The binder covers a patch of loops and flanking helices on methylated-DNA--[protein]-cysteine S-methyltransferase, a DNA repair protein from Zetaproteobacteria. This surface mixes nonpolar side chains, exposed backbone and several glutamates. All structures here are computer models of the two proteins together, and every binding outcome is predicted from them, not measured.

Target sequence: MNASDWYTYTSPAGILRYRWNGQCCMQLCLQVKALSQPSTSNPVHDWLQAYFQGEAAALPPLAQPKTQFQARMREALWAIQPGKVMGYGELATMLHSSPRAVGQALGANPLPLLVPCHRVVAASGLGGYSGGLAWKQWLLEFEHQHWADRVADINKMRGDL

Starting 72-residue minibinder: MEVKKDSFIIGDEKVNLQYNKNMDGKYTIFIFRWKRVGDNYKSISLTIIKFDKEKELLKFVKKLKKYLKKLQ

Computed backbone of the complex, before any changes:
């Protein structure tokens, strides 16, 4: 592993690291111990900056999926809008797979955030997340705050009560 | 406050609540609304509400659970 490929980004939710090889993003890590790493402008940095400002941006080049299943999973995940969620069962049905296989594939996602596996939840609650539940909760709250129409839902819930 | 969960079945819908104290010191409830479609649940909405104080969250939760029980 070439340590010079690793960069840090300081987000409102904490420090994250990603590996950028000059052509594509190979990996992103949300569970980061406090390390000082080089920071520089690159397509991943630019995307992260836009995302955490609540702005849509074109994805940076990403490492190609290793399997057709991974490719189909990425497409399904990218269809889930920020602030929305999908259940494991529904995703499994879309991919002609099982919830167990989908859960394993989501847990092995090397590019969390960029491939938004945090938007897949269990029917009983948030479910698991490779970046940890604190990150998953924060990301869902952040997207809910910054994307469409949830304010109307909150007002209805408070008003009806 | 540790993570708490509640579930309500209302016709072909399921409402799940998850609420806890966040790392930022605030108190949050997640309200998942699901519609049964065949053997799966499809998400209708996710609502997230944050409160500064535990008492405020618990009052809201109590009122919401009473309302949801009434609809079951």
């Amino acid at each position: 592993m070439n340590a010079s490929d690793w960069y840090t980004y300081t987000s409102p939710a904490g420090i994250l690291r990603y590996r950028w090889n000059g052509q594509c993003c190979m990996q992103l890590c949300l569970q980061v111990k406090a390390l000082s790493q080089p920071s520089t402008s690159n397509p991943v940095h630019d995307w992260l900056q836009a995302y955490f400002q609540g702005e849509a941006a074109a994805l940076p080049p990403l490492a190609q999926p290793k399997t057709q299943f991974q490719a189909r999973m990425r497409e399904a995940l990218w269809a889930i809008q920020p602030g929305k969620v999908m259940g494991y069962g529904e995703l499994a049905t879309m991919l002609h797979s099982s919830p167990r296989a989908v859960g394993q594939a989501l847990g092995a996602n090397p590019l969390p955030l960029l491939v938004p596996c945090h938007r897949v939840v269990a029917a009983s609650g948030l479910g698991g997340y490779s970046g940890g539940l604190a990150w998953k909760q924060w990301l869902l709250e952040f997207e809910h705050q910054h994307w469409a129409d949830r304010v109307a839902d909150i007002n209805k819930m408070r008003g009806d009560l | 406050m540790e993570v708490k969960k509640d579930s309500f079945i209302i016709g072909d819908e399921k409402v799940n609540l998850q609420y806890n104290k966040n790392m930022d010191g605030k108190y949050t409830i997640f309200i998942f609304r699901w519609k049964r479609v065949g053997d799966n649940y499809k998400s209708i909405s996710l609502t997230i509400i944050k409160f500064d104080k535990e008492k405020e969250l618990l009052k809201f939760v109590k009122k919401l659970k009473k309302y949801l029980k009434k609809l079951q």

Each variant is made from the reference, the best design so far, and compared with it. Replacements are always in the binder, and residues numbered above 72 belong to the target.

## Position 45

What does changing serine 45 to aspartate, in strand 4, do?

Prediction: Binding is expected to stay about the same. Ser45 only grazes the target's Asp153. Aspartate puts a like charge nearby, but the repulsion seems to matter little at so marginal a contact. The starting design remains the reference.

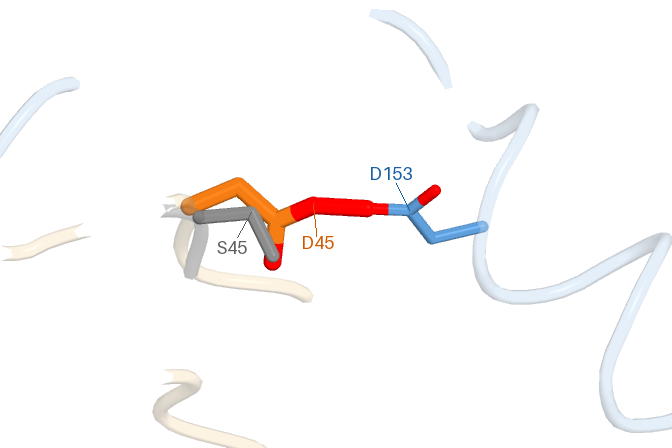
Serine 45 to aspartate beside target Asp153, with the old side chain gray, the new one orange and the target blue. Only one of the repeated predictions is pictured each time, with dashes for its possible hydrogen bonds; the description keeps to bonds found in a majority of the models.

## Position 34

How does tryptophan 34 to aspartate, in strand 3, fare?

Prediction: This replacement is expected to hurt. Trp34 rests against the target's Met86, Gly87, Val121 and Ala123 and hydrogen-bonds to the Ala123 backbone. Aspartate keeps no steady contact, probably because it is too short and polar to cover these loops. Binder Asn40 also loses touch with Gly89.

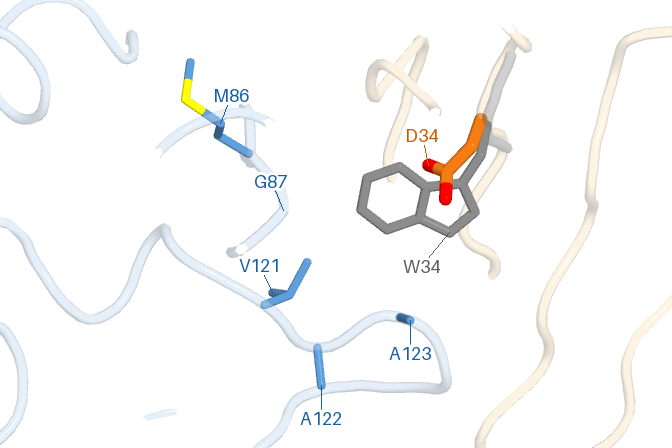
Tryptophan 34 to aspartate, with target Met86, Gly87, Val121 and Ala123.

## Positions 48 and 49

What follows from isoleucine 48 to glutamine with isoleucine 49 to tyrosine, both in strand 4?

Prediction: The pair is predicted to diminish binding sharply. In the reference, Ile48 nestles against the target's Leu140, Glu141 and His144, while Ile49 meets Ile154. The variant cannot be placed reliably on the target, so its contacts are unknown, and neither replacement can be blamed separately.

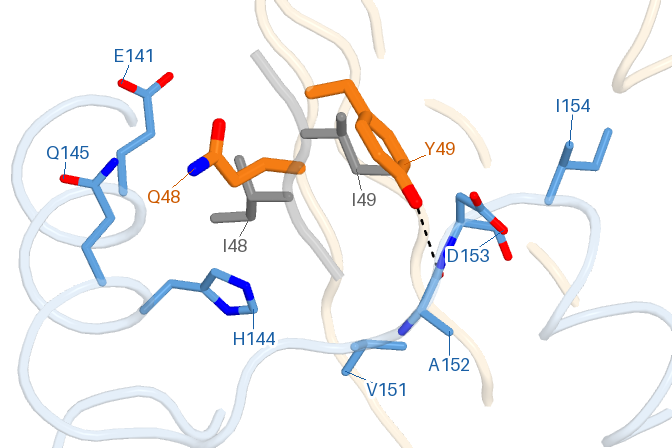
Isoleucine 48 to glutamine and isoleucine 49 to tyrosine, near target Glu141, His144 and Ile154.

## Positions 45 and 48

What about serine 45 to asparagine with isoleucine 48 to valine?

Prediction: Little change in binding is expected. Asn45 makes no lasting contact. Val48 loses Leu140 and a backbone hydrogen bond to His144 but still lies against the target's Glu141 and His144, suggesting that a smaller nonpolar side chain suffices.

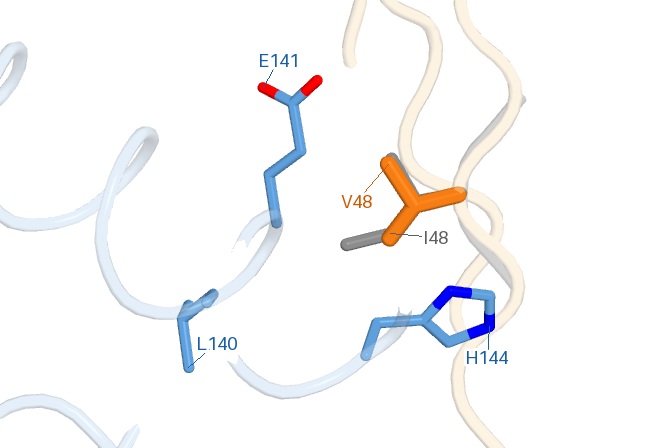
Isoleucine 48 to valine, with target Leu140, Glu141 and His144.

## Position 20

Does asparagine 20 to tyrosine, in a binder loop, alter binding?

Prediction: It is expected neither to help nor to hurt. Asn20 hydrogen-bonds to the target's Gln137, whereas tyrosine leans on Gln137 and bonds to Glu141. The exchange appears roughly even.

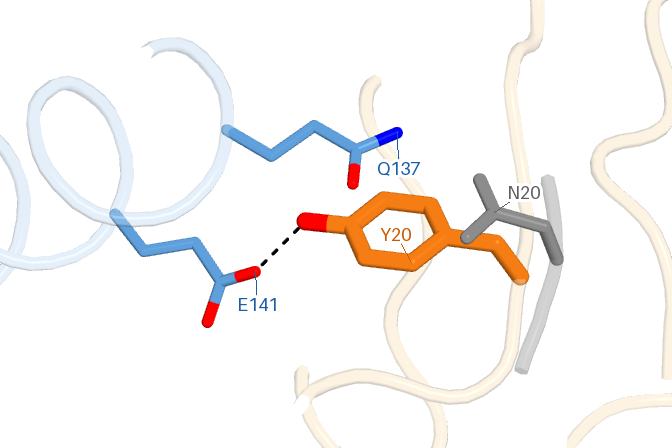
Asparagine 20 to tyrosine, with target Gln137 and Glu141.

## Positions 28, 34 and 49

What comes of combining threonine 28 to alanine, tryptophan 34 to leucine and isoleucine 49 to lysine?

Prediction: Together they are predicted to diminish binding. Position 28, in strand 3, only skims the target before and after. Leu34 retains none of tryptophan's contacts, and Lys49 lets go of the target's Ile154. Losing the large ring is a plausible cause, though it is not isolated here.

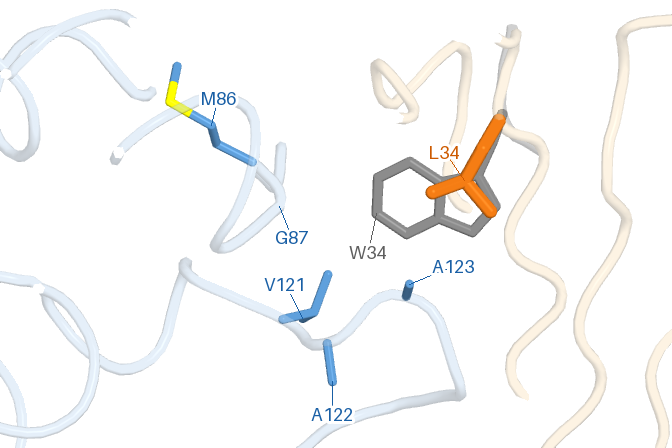
Tryptophan 34 to leucine, with target Met86, Gly87, Val121 and Ala123.

## Position 49

What does isoleucine 49 to tyrosine do alone?

Prediction: Modelled binding is essentially unchanged. The contact with the target's Ile154 disappears, so it seems dispensable. This points to glutamine 48 as the likely source of the earlier pair's large loss.

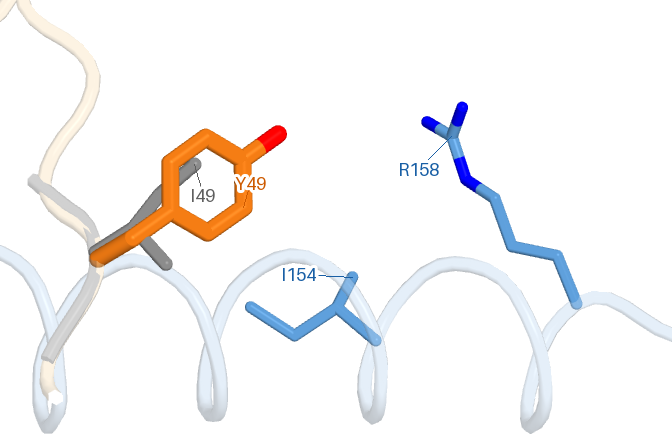
Isoleucine 49 to tyrosine, with target Ile154 and Arg158.

## Positions 40 and 63

How do asparagine 40 to leucine, in strand 4, and lysine 63 to isoleucine, in the helix, fare together?

Prediction: The expected effect is neutral. Leu40 still touches the target's Gly89 and trades a hydrogen bond to Thr93 for packing. The binder's helix loses contacts with Leu161, including the bond from Lys63 to its backbone, which suggests that the target's tail contributes little.

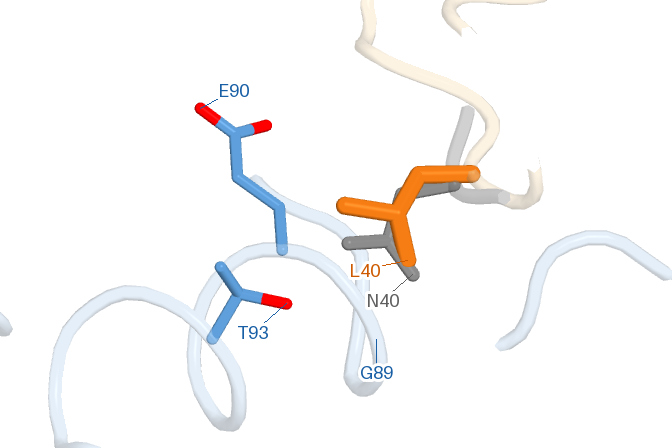
Asparagine 40 to leucine, with target Gly89, Glu90 and Thr93.

## Positions 30, 34 and 41

What happens with phenylalanine 30 to tyrosine, tryptophan 34 to leucine and tyrosine 41 to tryptophan?

Prediction: This variant is expected to hurt badly. In strand 3, Phe30 lies against the target's Leu126, Gln137 and Glu141, while tyrosine keeps the Leu126 contact and hydrogen-bonds to Glu141. Leu34 again finds no steady partner, and either ring at 41 merely brushes Glu90. Binder Asn20 also loses its bond to Gln137. Removing Trp34 probably contributes, but the contacts do not settle why the loss is so large.

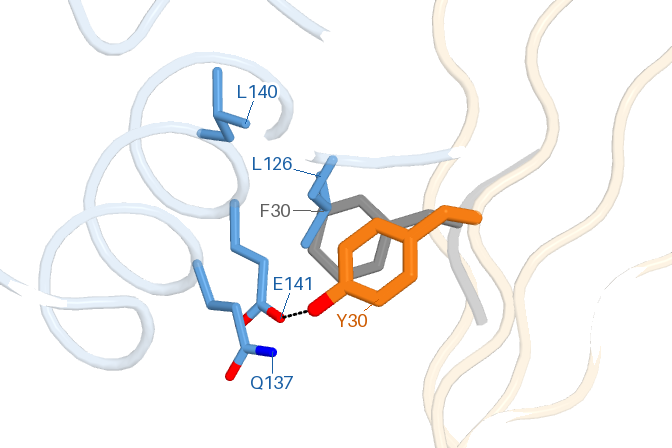
Phenylalanine 30 to tyrosine, with target Leu126, Gln137, Leu140 and Glu141.

## Positions 5, 16 and 32

What about lysine 5 to arginine, asparagine 16 to aspartate and phenylalanine 32 to methionine, in strands 1, 2 and 3?

Prediction: The combination is predicted to diminish binding. Arg5 stays peripheral, and Met32 preserves phenylalanine's contacts with the target's Val121, Gly125 and Leu126. Asp16, whose side chain cannot donate a hydrogen bond, loses asparagine's bond to the Ala123 backbone. Trp34 loses its bond there too, while binder Lys14 gains one. No single cause stands out.

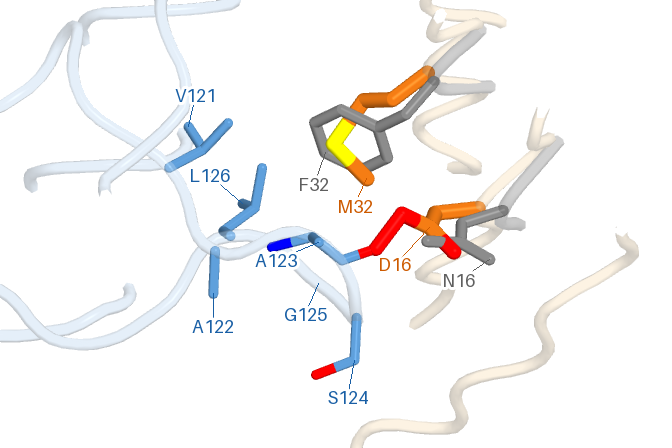
Phenylalanine 32 to methionine and asparagine 16 to aspartate, along target residues Val121 to Leu126.

## Position 16

How does asparagine 16 to glutamate compare with the reference?

Prediction: Binding is predicted to hold level. Glu16 lies against the target's Ala123 and Ser124 without asparagine's hydrogen bond. Binder Lys14 bonds to the Ala123 backbone instead, so the bond from position 16 appears unnecessary.

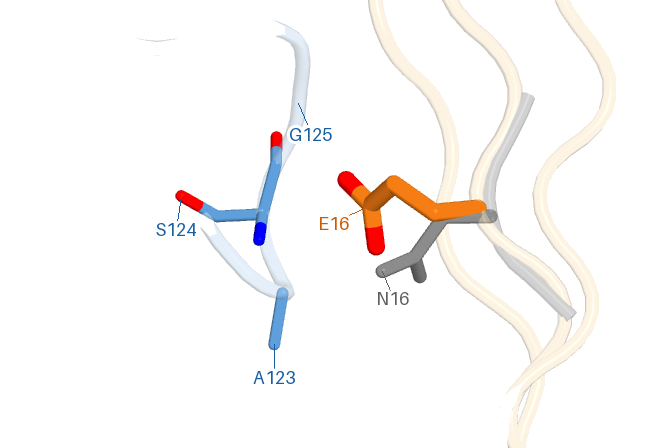
Asparagine 16 to glutamate, with target Ala123, Ser124 and Gly125.

## Positions 16 and 34

What results from asparagine 16 to valine plus tryptophan 34 to serine?

Prediction: These replacements are expected to hurt. Val16 keeps contact with the target's Ser124 but loses the bond to Ala123, and Ser34 has no stable contact. A new bond from binder Lys5 to the Ser124 backbone apparently cannot compensate. The result fits the other losses of Trp34.

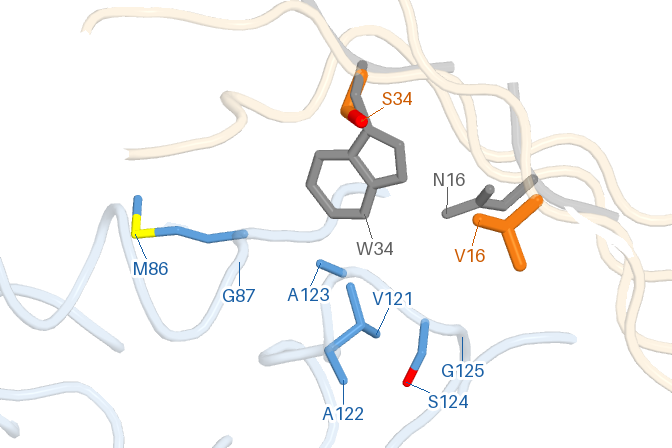
Tryptophan 34 to serine and asparagine 16 to valine, near target Met86, Val121, Ala123 and Ser124.

## Position 48

What is the effect of isoleucine 48 to glutamate?

Prediction: It is predicted to diminish binding greatly. No trustworthy arrangement of the complex emerges, so the explanation is tentative. Glutamate would put a negative charge beside the target's Leu140 and Glu141, at a spot that accepts nonpolar isoleucine or valine.

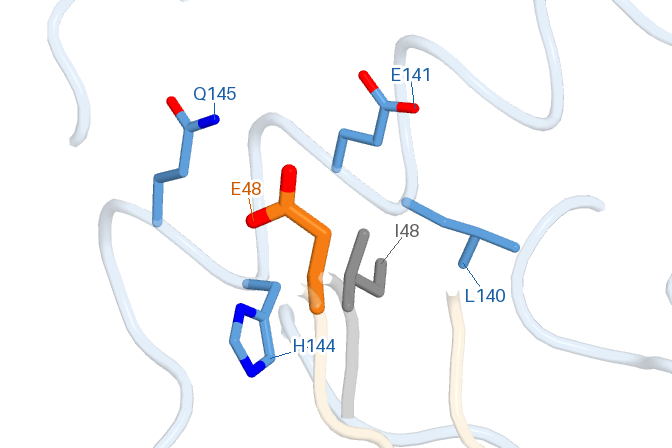
Isoleucine 48 to glutamate, with target Leu140, Glu141, His144 and Gln145.

## Positions 18, 40 and 43

What comes of glutamine 18 to glutamate, asparagine 40 to tyrosine and serine 43 to alanine?

Prediction: The set is predicted to boost binding. Glu18, in strand 2, keeps glutamine's hydrogen bond to the target's Leu126 backbone, and Ala43, in strand 4, still touches Val85. Tyr40 gives up the bond to Thr93 but spreads across Gly89, Glu90 and Thr93. Trp34 gains Ala122 while losing Met86 and its bond to Ala123. Broader coverage by Tyr40 may contribute, though no replacement is tested alone. All three carry forward into the new reference.

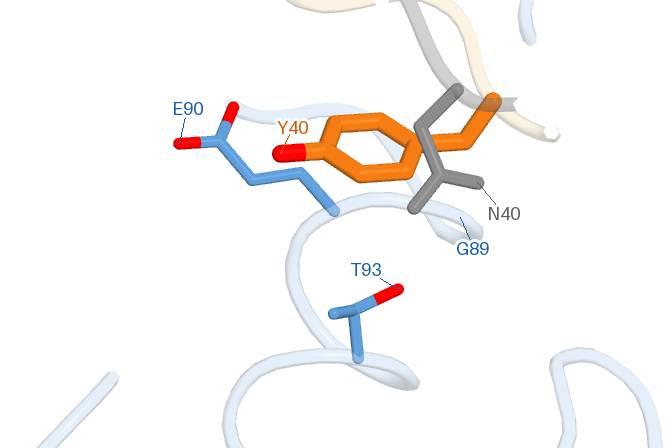
Asparagine 40 to tyrosine, with target Gly89, Glu90 and Thr93.

## Position 16 again

What does asparagine 16 to threonine do in this reference?

Prediction: This replacement is expected to help. Thr16 only grazes the target's Ala123 and Ser124, and the bonds from positions 14 and 16 to Ala123 disappear. Binder Phe32 gains contact with Val85. Threonine's branched side chain generally suits strands, but the contacts do not clearly explain the gain. Thr16 joins the reference.

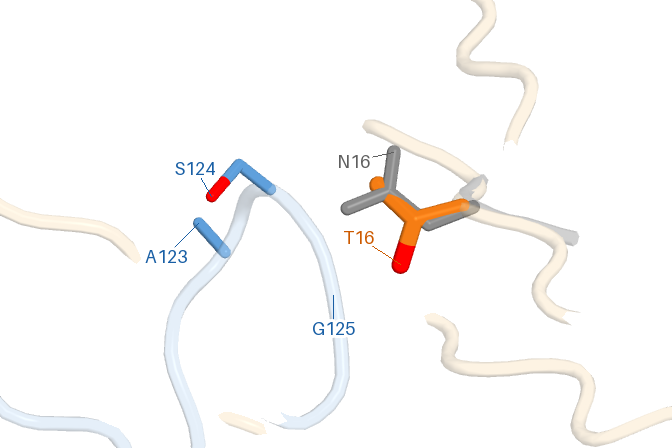
Asparagine 16 to threonine, with target Ala123, Ser124 and Gly125.

## Position 40

How does tyrosine 40 to tryptophan fare?

Prediction: No real difference in binding is expected. Tryptophan covers the same target residues, Gly89, Glu90 and Thr93, and adds a hydrogen bond to Thr93. Tyrosine may already cover what this patch offers, and it stays.

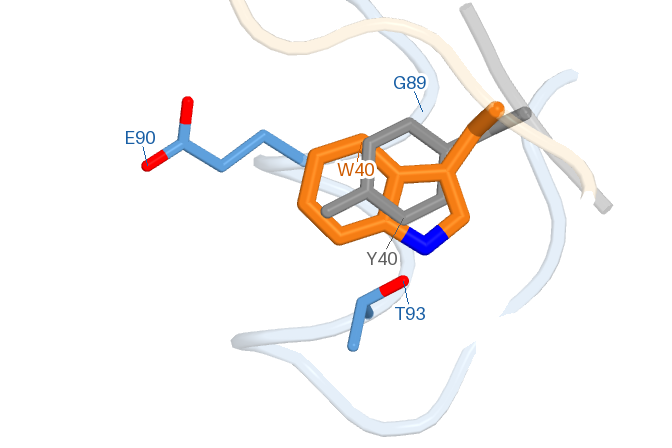
Tyrosine 40 to tryptophan, with target Gly89, Glu90 and Thr93.

## Position 30

What follows from phenylalanine 30 to histidine?

Prediction: Histidine is expected to hurt severely. It keeps contact with the target's Gln137 and Glu141 and hydrogen-bonds to the latter, but loses Leu126 and Leu140, both touched by Phe30 in this reference. A polar bond seems a poor substitute for covering those leucines.

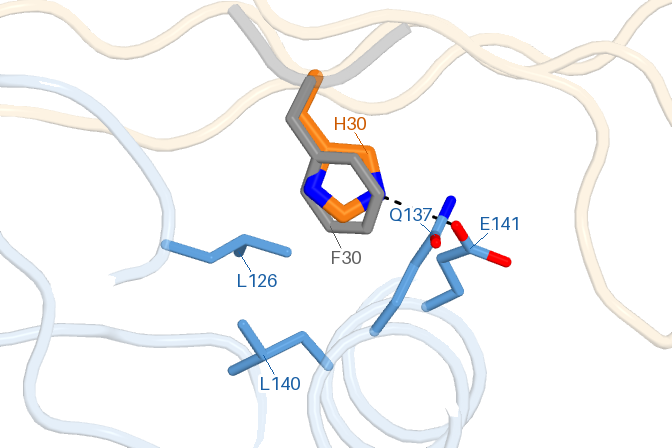
Phenylalanine 30 to histidine, with target Leu126, Gln137, Leu140 and Glu141.

## Positions 28 and 32

What happens with threonine 28 to proline and phenylalanine 32 to leucine?

Prediction: The pair is predicted to boost binding. Pro28 rests on the target's Glu141 without the hydrogen bond that Thr28 makes in the reference. Leu32 only brushes Val85, Val121 and Leu126, where phenylalanine sits snugly. Meanwhile, binder Asp24 escapes the like charge of Glu141 and bonds to Trp138, and Lys42 meets Glu90. The benefit may therefore be indirect. Both replacements enter the reference.

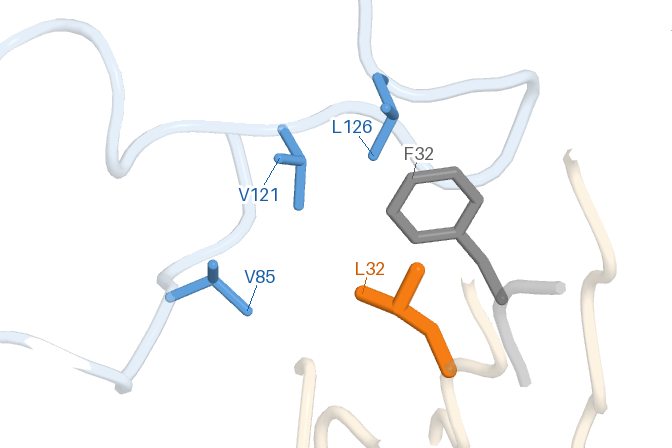
Phenylalanine 32 to leucine, with target Val85, Val121 and Leu126.

## Positions 30 and 67

What about phenylalanine 30 to tyrosine with tyrosine 67 to glutamate?

Prediction: Binding is expected to remain much the same. Tyr30 loses the target's Leu140 and bonds to Glu141, but unlike histidine it keeps Leu126, which may be why it is tolerated here. Position 67, in the helix, has no steady target contact either way. Neither replacement is kept.

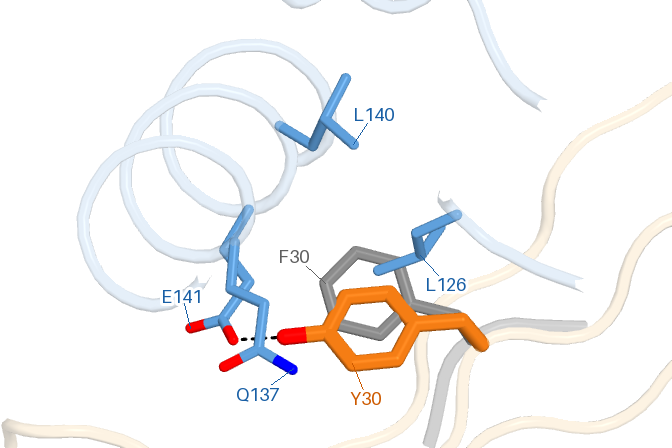
Phenylalanine 30 to tyrosine, beside target Leu126, Gln137, Leu140 and Glu141.

## What this target wants

The best design overall combines asparagine 16 to threonine, glutamine 18 to glutamate, threonine 28 to proline, phenylalanine 32 to leucine, asparagine 40 to tyrosine and serine 43 to alanine. Its predicted binding is far better than the starting design's, and its interface is modelled with confidence.

Final sequence: MEVKKDSFIIGDEKVTLEYNKNMDGKYPIFILRWKRVGDYYKAISLTIIKFDKEKELLKFVKKLKKYLKKLQ

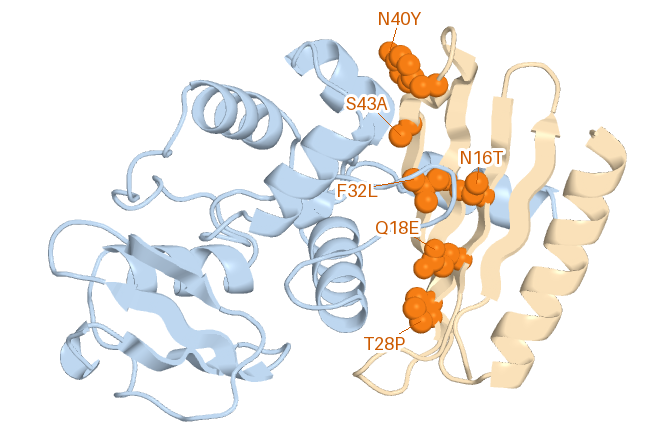
The whole final complex, with the target pale blue, the binder pale orange and side chains that differ from the start as orange spheres.

The predictions favor three nonpolar anchors on the binder: tryptophan at 34 over the target's Gly87 and Val121 to Ala123, phenylalanine at 30 against Leu126 and Leu140, and isoleucine or valine at 48 against Glu141 and His144. Tyrosine at 30 appears acceptable in the variant that retains Trp34. Around these anchors, binder Glu18 bonds to the Leu126 backbone, Asn20 to Gln137, Asn22 to Glu141 and Asp24 to Trp138, while Lys50 forms a salt bridge with Glu141.

They also favor Thr16, the group of Glu18, Tyr40 and Ala43, and the pair of Pro28 and Leu32. Positions 45, 49, 63 and 67 appear more forgiving. The changes predicted to be worth avoiding are smaller side chains at 34, histidine at 30, and polar or charged residues at 48. On this surface, an added hydrogen bond does not by itself bring better predicted binding.